Side-chain swaps in a minibinder against a bacterial YdhG-like domain-containing protein

The target is a bacterial YdhG-like domain-containing protein: MTRKPLPTVDDYLATLDHPLKAVVVELRTLLLAVDPAIGEEVKWNAPSFFTGEHFATMQLRNPKLVQLILHLGARKQVLPKSAIPDPAGLLKWLGEDRAVVGFEGLADLRAKAPALQEIVRHWIAHVGVAPG

Starting minibinder: MELSNEEVKKLLKKIIKKLEKFIKGEDKSLKVFDTIRDTLDEILKTEGLDDEVRDYLDDVMSYILTSDYKDIDAKEIYENLMKAYKKIEKLLQ

The predicted pose of the binder on its target:
Amino acid sequence: MTRKPLPTVDDYLATLDHPLKAVVVELRTLLLAVDPAIGEEVKWNAPSFFTGEHFATMQLRNPKLVQLILHLGARKQVLPKSAIPDPAGLLKWLGEDRAVVGFEGLADLRAKAPALQEIVRHWIAHVGVAPG
Amino acid sequence: MELSNEEVKKLLKKIIKKLEKFIKGEDKSLKVFDTIRDTLDEILKTEGLDDEVRDYLDDVMSYILTSDYKDIDAKEIYENLMKAYKKIEKLLQ
């Protein structure tokens, strides 16, 4: 029996049928641009980003919204909210270890991009210190 | 980290039972979703896991990881966990 190969993020995007696909593509580019250590793969059936642990995963269930979830990996951990400066108020926290930001179109993404990239830069510094 | 199909079945049964209590209102703690995340992380690390089982469990993990727990449709999670469980049962026949 030959296993089906896991898609790359490129393969995933090539077949993606989402009305905001242009937002997904640009969001991917913005995330990778934050730090050359950021890798990408399809994980949990979505584009997902890692520096060691996965720290950001897209949610694309809603055709009118592209969501990015910042997290600390599969298992619950704790990140103090004070560790992540968010003066623009971009993040909606989902408990102690996850935060979400949504994008309704390219203009919305581009308006949020500088603040998002700064948040991600701080976020990945704390993912590398997560307990084992 | 090579769980057998029998071990995967036991882990799935455990979280399915916990989720049933949550759905029935017998246990209202949202911590059930933390437990499901932990258990699925262990199962999904298994290299030899059946592709169909992996797909169902990946969808469950994606849904829980990306949701506010109070907004989760627990019946949707239950359905996917049951599909994975039934596939494992078939493989063990």

All structures and all gains or losses in binding described here are computed predictions, and none has been checked by experiment.

The first design, D51K+D58I, ranks worse than the starting sequence, which remains the parent, the best design so far. Both swaps sit in binder helix 3. D51 only grazes the target's R3 and K4, and K51 makes no lasting contact, perhaps because these basic residues repel it. I58 rests against the target's W44 as D58 does. Elsewhere, binder D55 loses its hydrogen bond to target N45, and binder E76 its salt bridge to target R61.

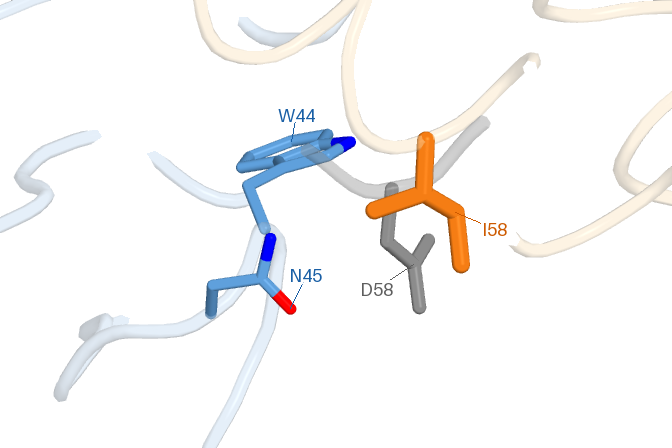
D58I beside the target's W44 and N45, with the old side chain in gray, the new one in orange and target residues in blue. The close-ups each come from a single predicted structure, whose polar contacts are dashed; some don't hold up in repeat predictions, and the text doesn't count them.

D38Q+D58L+L65H is predicted to be very damaging and is dropped. In the parent, D38 in helix 2 lies against the target's R75, while D58 and L65 in helix 3 both touch the target's W44. The L65 backbone also hydrogen-bonds to target R98. The new design cannot be placed reliably on the target, so there are no new contacts to show which swap is at fault.

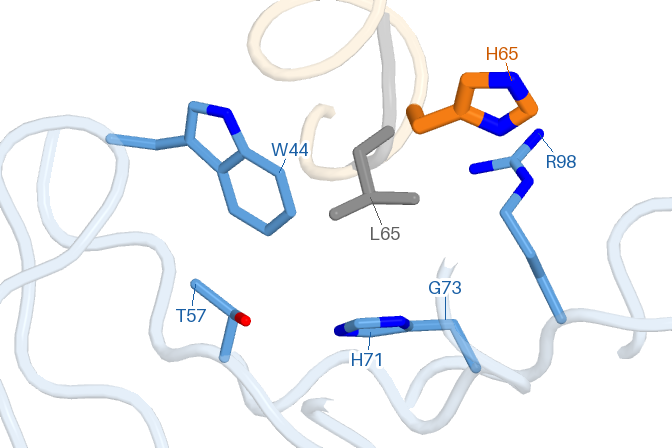
L65H with the target's W44, T57, H71, G73 and R98.

With L44F+Y63G+L65S, predicted affinity decreases, and the parent stays. Binder L44 in helix 2 and Y63 in helix 3 brush the target's W44 and R61 respectively, and neither replacement holds a contact. S65 still touches target W44 and keeps the backbone bond to target R98, though serine offers less nonpolar surface than leucine. Binder D34 also loses target K76, and binder R37 its bond to the target's G73 backbone. Glycine may loosen the helix, but the swaps' effects cannot be separated.

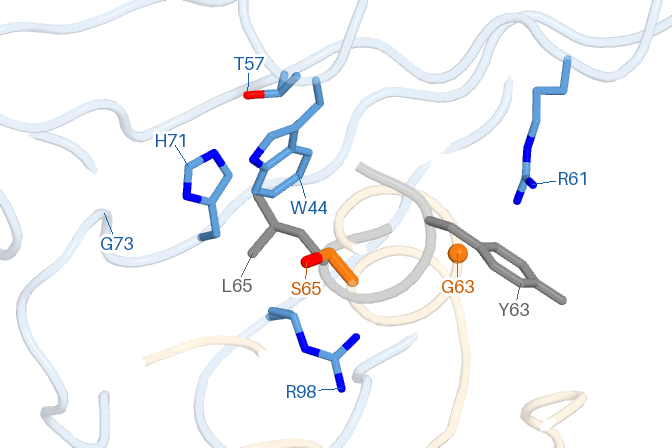
L65S and Y63G with target residues including W44, R61 and R98.

D41Q+L65W+D68I ranks far worse than the parent and is set aside. D41 in helix 2 normally sits against the target's A74 and R75 and forms a salt bridge with the latter, which neutral glutamine cannot do. Tryptophan may be too bulky for the place L65 occupies beside target W44, while loop residue D68 only skims target L94. These explanations are tentative, since no dependable bound structure emerges.

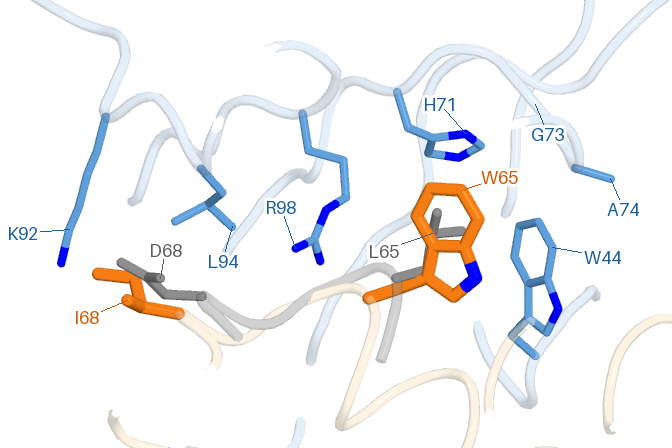
L65W and D68I with target residues including W44, H71, L94 and R98.

R37Y+M61T is predicted to bind much worse, and neither swap is kept. The parent's R37, in helix 2, hydrogen-bonds to the backbone of target G73 and A74, leans on target K76 and forms a salt bridge with target D97. M61 in helix 3 touches the target's W44 and A74. The swaps remove a positive charge and a long nonpolar side chain, either of which could matter, but the design's position on the target is uncertain.

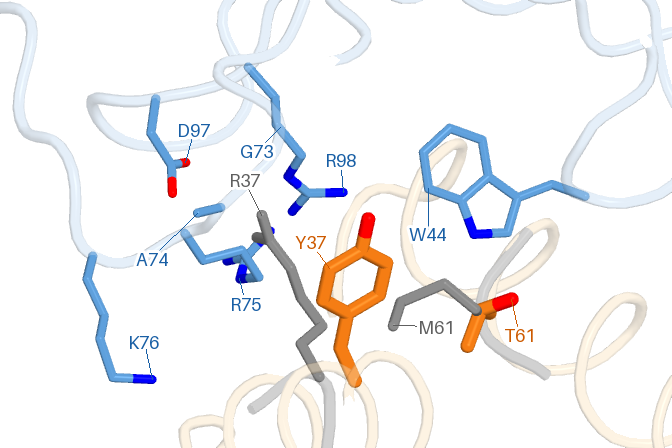
R37Y and M61T with target residues including W44, G73, A74, K76 and D97.

D41A+L44E+D59N is predicted to be tolerated, ranking about level with the parent without replacing it. The binder, however, sits differently on the target. A41 gives up the contacts with target A74 and R75, and both it and E44 merely graze target R61. In helix 3, D59's hydrogen bond to target N45 gives way to N59 lying against target L94 and bonding to its backbone. The similar rank therefore says little about these swaps in the original orientation.

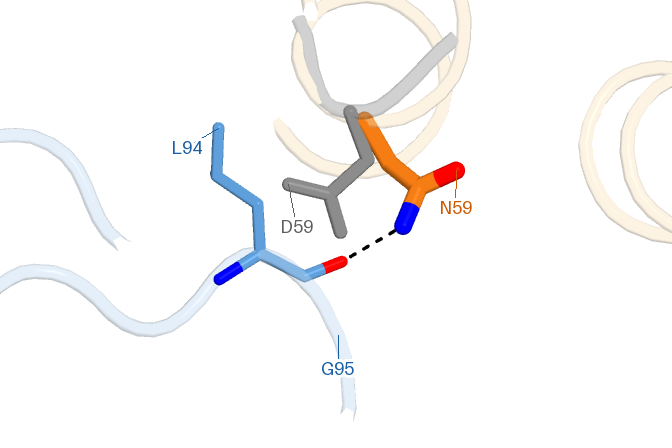
D59N near the target's L94 and G95, with the old binder laid onto the new pose.

D59N alone also leaves predicted affinity about unchanged, and the parent is retained. Again the binder shifts, and N59 bonds to the backbone of target L94 instead of to target N45. This one swap is thus enough to change the modelled orientation, which suggests that the aspartate helps to select the original one.

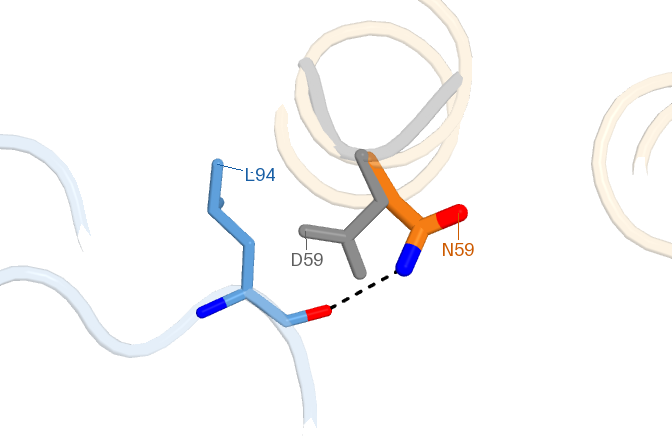
D59N near the target's L94, with the old binder laid onto the new pose.

R37Y by itself is predicted to be very harmful and is discarded. Y37 keeps the hydrogen bond to the target's G73 backbone but loses arginine's links to target A74, K76 and D97. Binder D38 and D41 also let go of target R75. A new salt bridge from D38 to target K76 and new packing of binder L65 against target R98 do not compensate. Arginine's combination of charge and several hydrogen-bond donors probably anchors helix 2 to these target loops.

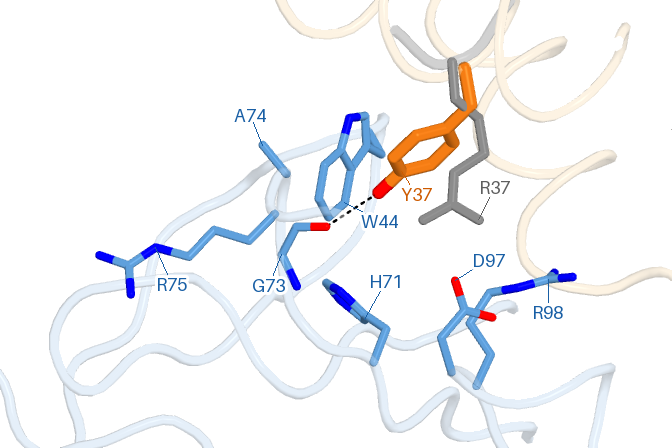
R37Y with target residues including G73, A74, R75, D97 and R98.

For D34P+L65F, predicted affinity decreases sharply, so the parent stands. D34 in helix 2 lies against the target's K76 and pairs with its charge. Proline cannot make that salt bridge and may distort the helix, while phenylalanine may fit less well than leucine beside target W44. Without a trustworthy model of the complex, neither possibility can be singled out.

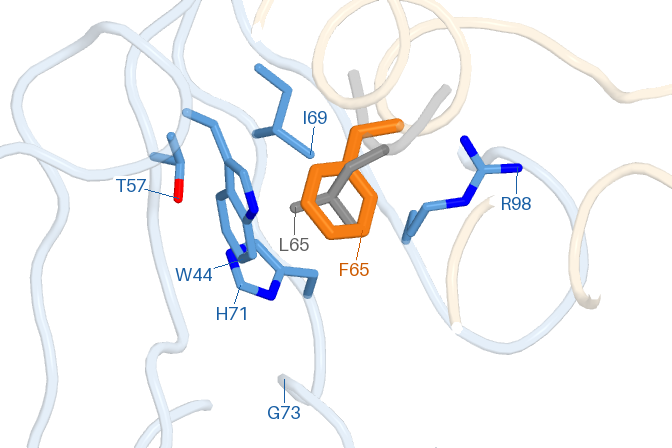
L65F with target residues including W44, I69, H71 and R98.

D38T+D51S+D58R ranks far worse and is not carried forward. It alters binder residues that meet the target's R75, its R3 and K4, and its W44, respectively, and yields no reliable bound arrangement. Removing three acidic side chains and adding an arginine plausibly makes the binder a poorer match for such a basic surface.

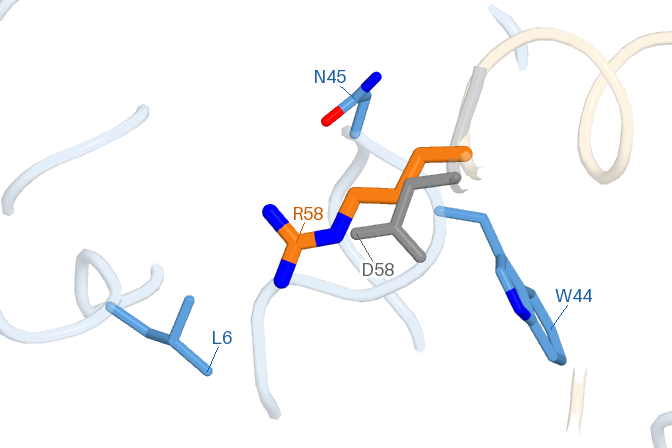
D58R with the target's L6, W44 and N45.

S62Y is predicted to be advantageous and becomes the new parent. S62, in helix 3, touches only the target's W44. Tyrosine keeps that contact and extends to target A46, T57 and Q59, while hydrogen-bonding to Q59 and to the backbone of target M58 and L60. It appears to fill space that serine leaves empty, with a ring for packing and a hydroxyl carried far enough out to reach polar partners.

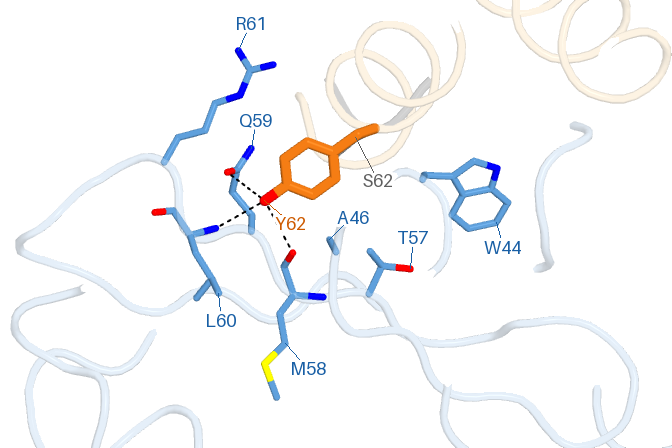
S62Y with the target's W44, A46 and T57 through R61.

Y62V is predicted to bind worse than this parent, so tyrosine stays. Valine touches only the target's W44, as serine does, and all of tyrosine's hydrogen bonds disappear. A backbone bond gained between binder E47 and target R3 does not make up the difference. With a small polar residue and a small nonpolar one both ranking below tyrosine, reach and hydrogen bonding seem to be what this position rewards.

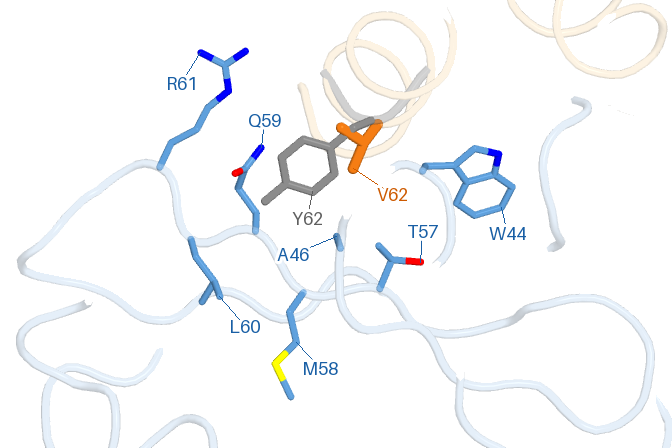
Y62V with the target's W44, A46 and T57 through R61.

With D38A+L44E+D58N, predicted affinity increases, and all three swaps join Y62 in the parent. Where binder L44 hardly reaches the target's W44, E44 forms a salt bridge with target K43. A38 retains only a faint contact with target R75, and N58 lies against W44 as D58 does. The new charge pair is a plausible source of the gain, but no design isolates it, and the earlier L44E design, which sits differently, lacks it.

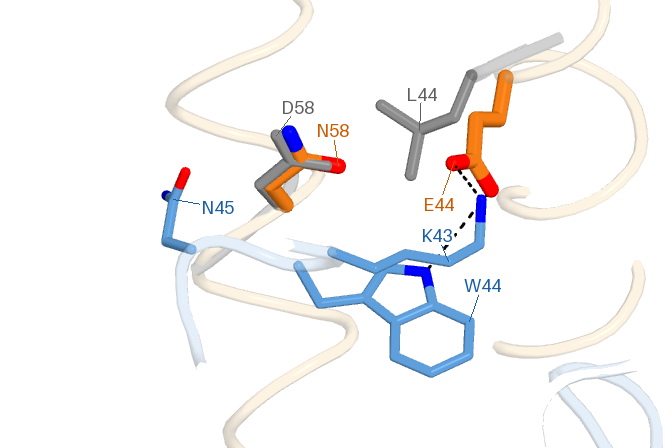
D58N and L44E with the target's K43, W44 and N45.

K45R+T66I is predicted to be strongly damaging, leaving the parent as it is. In helix 2, R45 keeps a positive charge near the target's R75, just as K45 does. In helix 3, I66 still contacts target Q59 and I69 but has no hydroxyl for threonine's hydrogen bond to Q59. Binder Y62 also loses its bond to Q59, binder D55 its bond to target N45, and binder E42 its salt bridge to R75. These polar losses may explain the drop, though neither swap is tested alone.

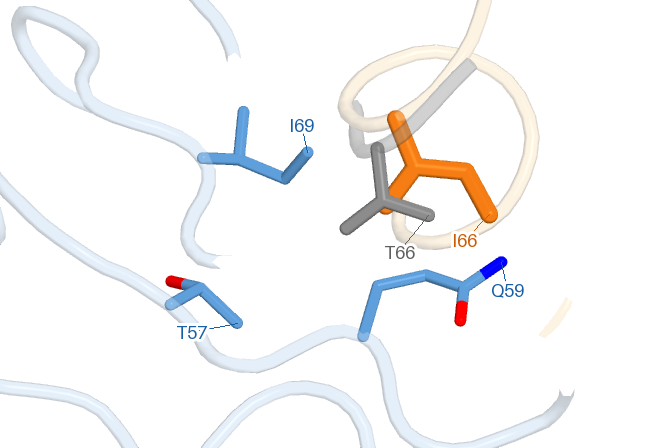
T66I with the target's T57, Q59 and I69.

I64V+D71E ranks better and takes over as the parent. V64 in helix 3 preserves the hydrogen bond to target R98, which comes from the binder's backbone. In the following loop, the longer E71 just reaches target K92, whereas D71 has no lasting contact. Binder T66 gains packing against target T57, and binder R37 loses a bond to the target's R75 backbone. A small repositioning or some attraction to K92 may help, but the contacts do not clearly explain the gain.

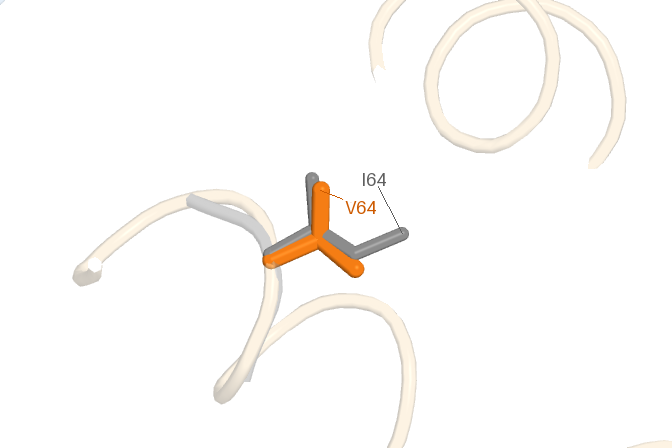
I64V, with no target residue close enough to be drawn.

L92M is predicted to be harmful and is not adopted. The position lies in binder helix 4, and neither leucine nor methionine makes a sustained contact with the target there. The interface offers no explanation, although an effect on the binder's own fold is possible.

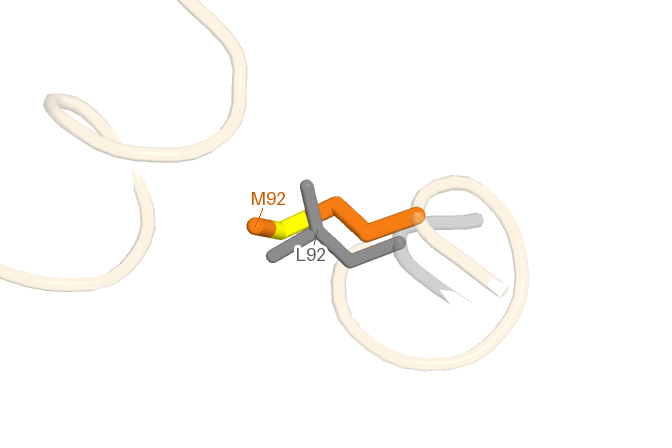
L92M, with no target residue close enough to be drawn.

E44D+Y69V is predicted to bind far worse, so both swaps are dropped. D44 keeps the salt bridge to target K43 but lacks the hydrogen bond that E44 makes to target W44 in the current parent. Binder loop residue Y69 lies against target R98, whereas V69 only brushes R98 and target L94. Binder T66 also loses its contact with target T57. Both replacements are shorter, so lost reach at either or both sites is a likely cause.

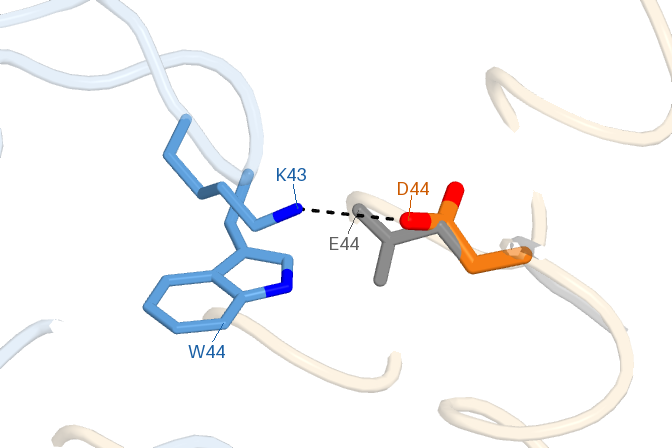
E44D with the target's K43 and W44.

The best design overall carries D38A+L44E+D58N+S62Y+I64V+D71E. It ranks far better than the starting minibinder, and its interface is predicted with confidence.

Final sequence: MELSNEEVKKLLKKIIKKLEKFIKGEDKSLKVFDTIRATLDEIEKTEGLDDEVRDYLNDVMYYVLTSDYKEIDAKEIYENLMKAYKKIEKLLQ

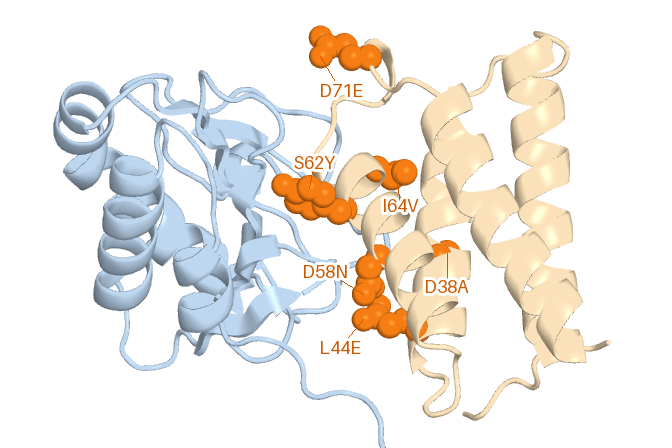
The whole final complex, with the target in pale blue, the binder in pale orange and side chains that differ from the start as orange spheres.

The predictions favor a binder whose helix 3 gathers around the target's W44 and Q59. The clearest preference is for tyrosine at binder position 62, which combines aromatic packing with hydrogen bonds. Nonpolar M61 and L65 cover target W44 alongside N58, T66 offers a hydroxyl to target Q59, and D55 and D59 bond to target N45. At the helix end and in the next loop, the backbone of binder residues 64, 65 and 67 holds target R98, with binder Y69 lying against it.

Along helix 2, the predictions favor arginine at 37, facing the target's D97 and the backbone of its G73 and A74, and acidic residues opposite the target's basic ones. Binder D34 pairs with target K76, binder D41 and E42 with target R75, and binder E44 with target K43.

Single swaps argue against tyrosine at binder position 37, small residues at 62 and, for unclear reasons, methionine at 92, while asparagine at 59 shifts the binder with no predicted gain. With less certainty, because the swaps come in groups, the predictions also disfavor replacing L65, removing the hydroxyl at 66, shortening E44 and Y69, placing proline at 34, and putting a nonpolar or basic side chain at 58.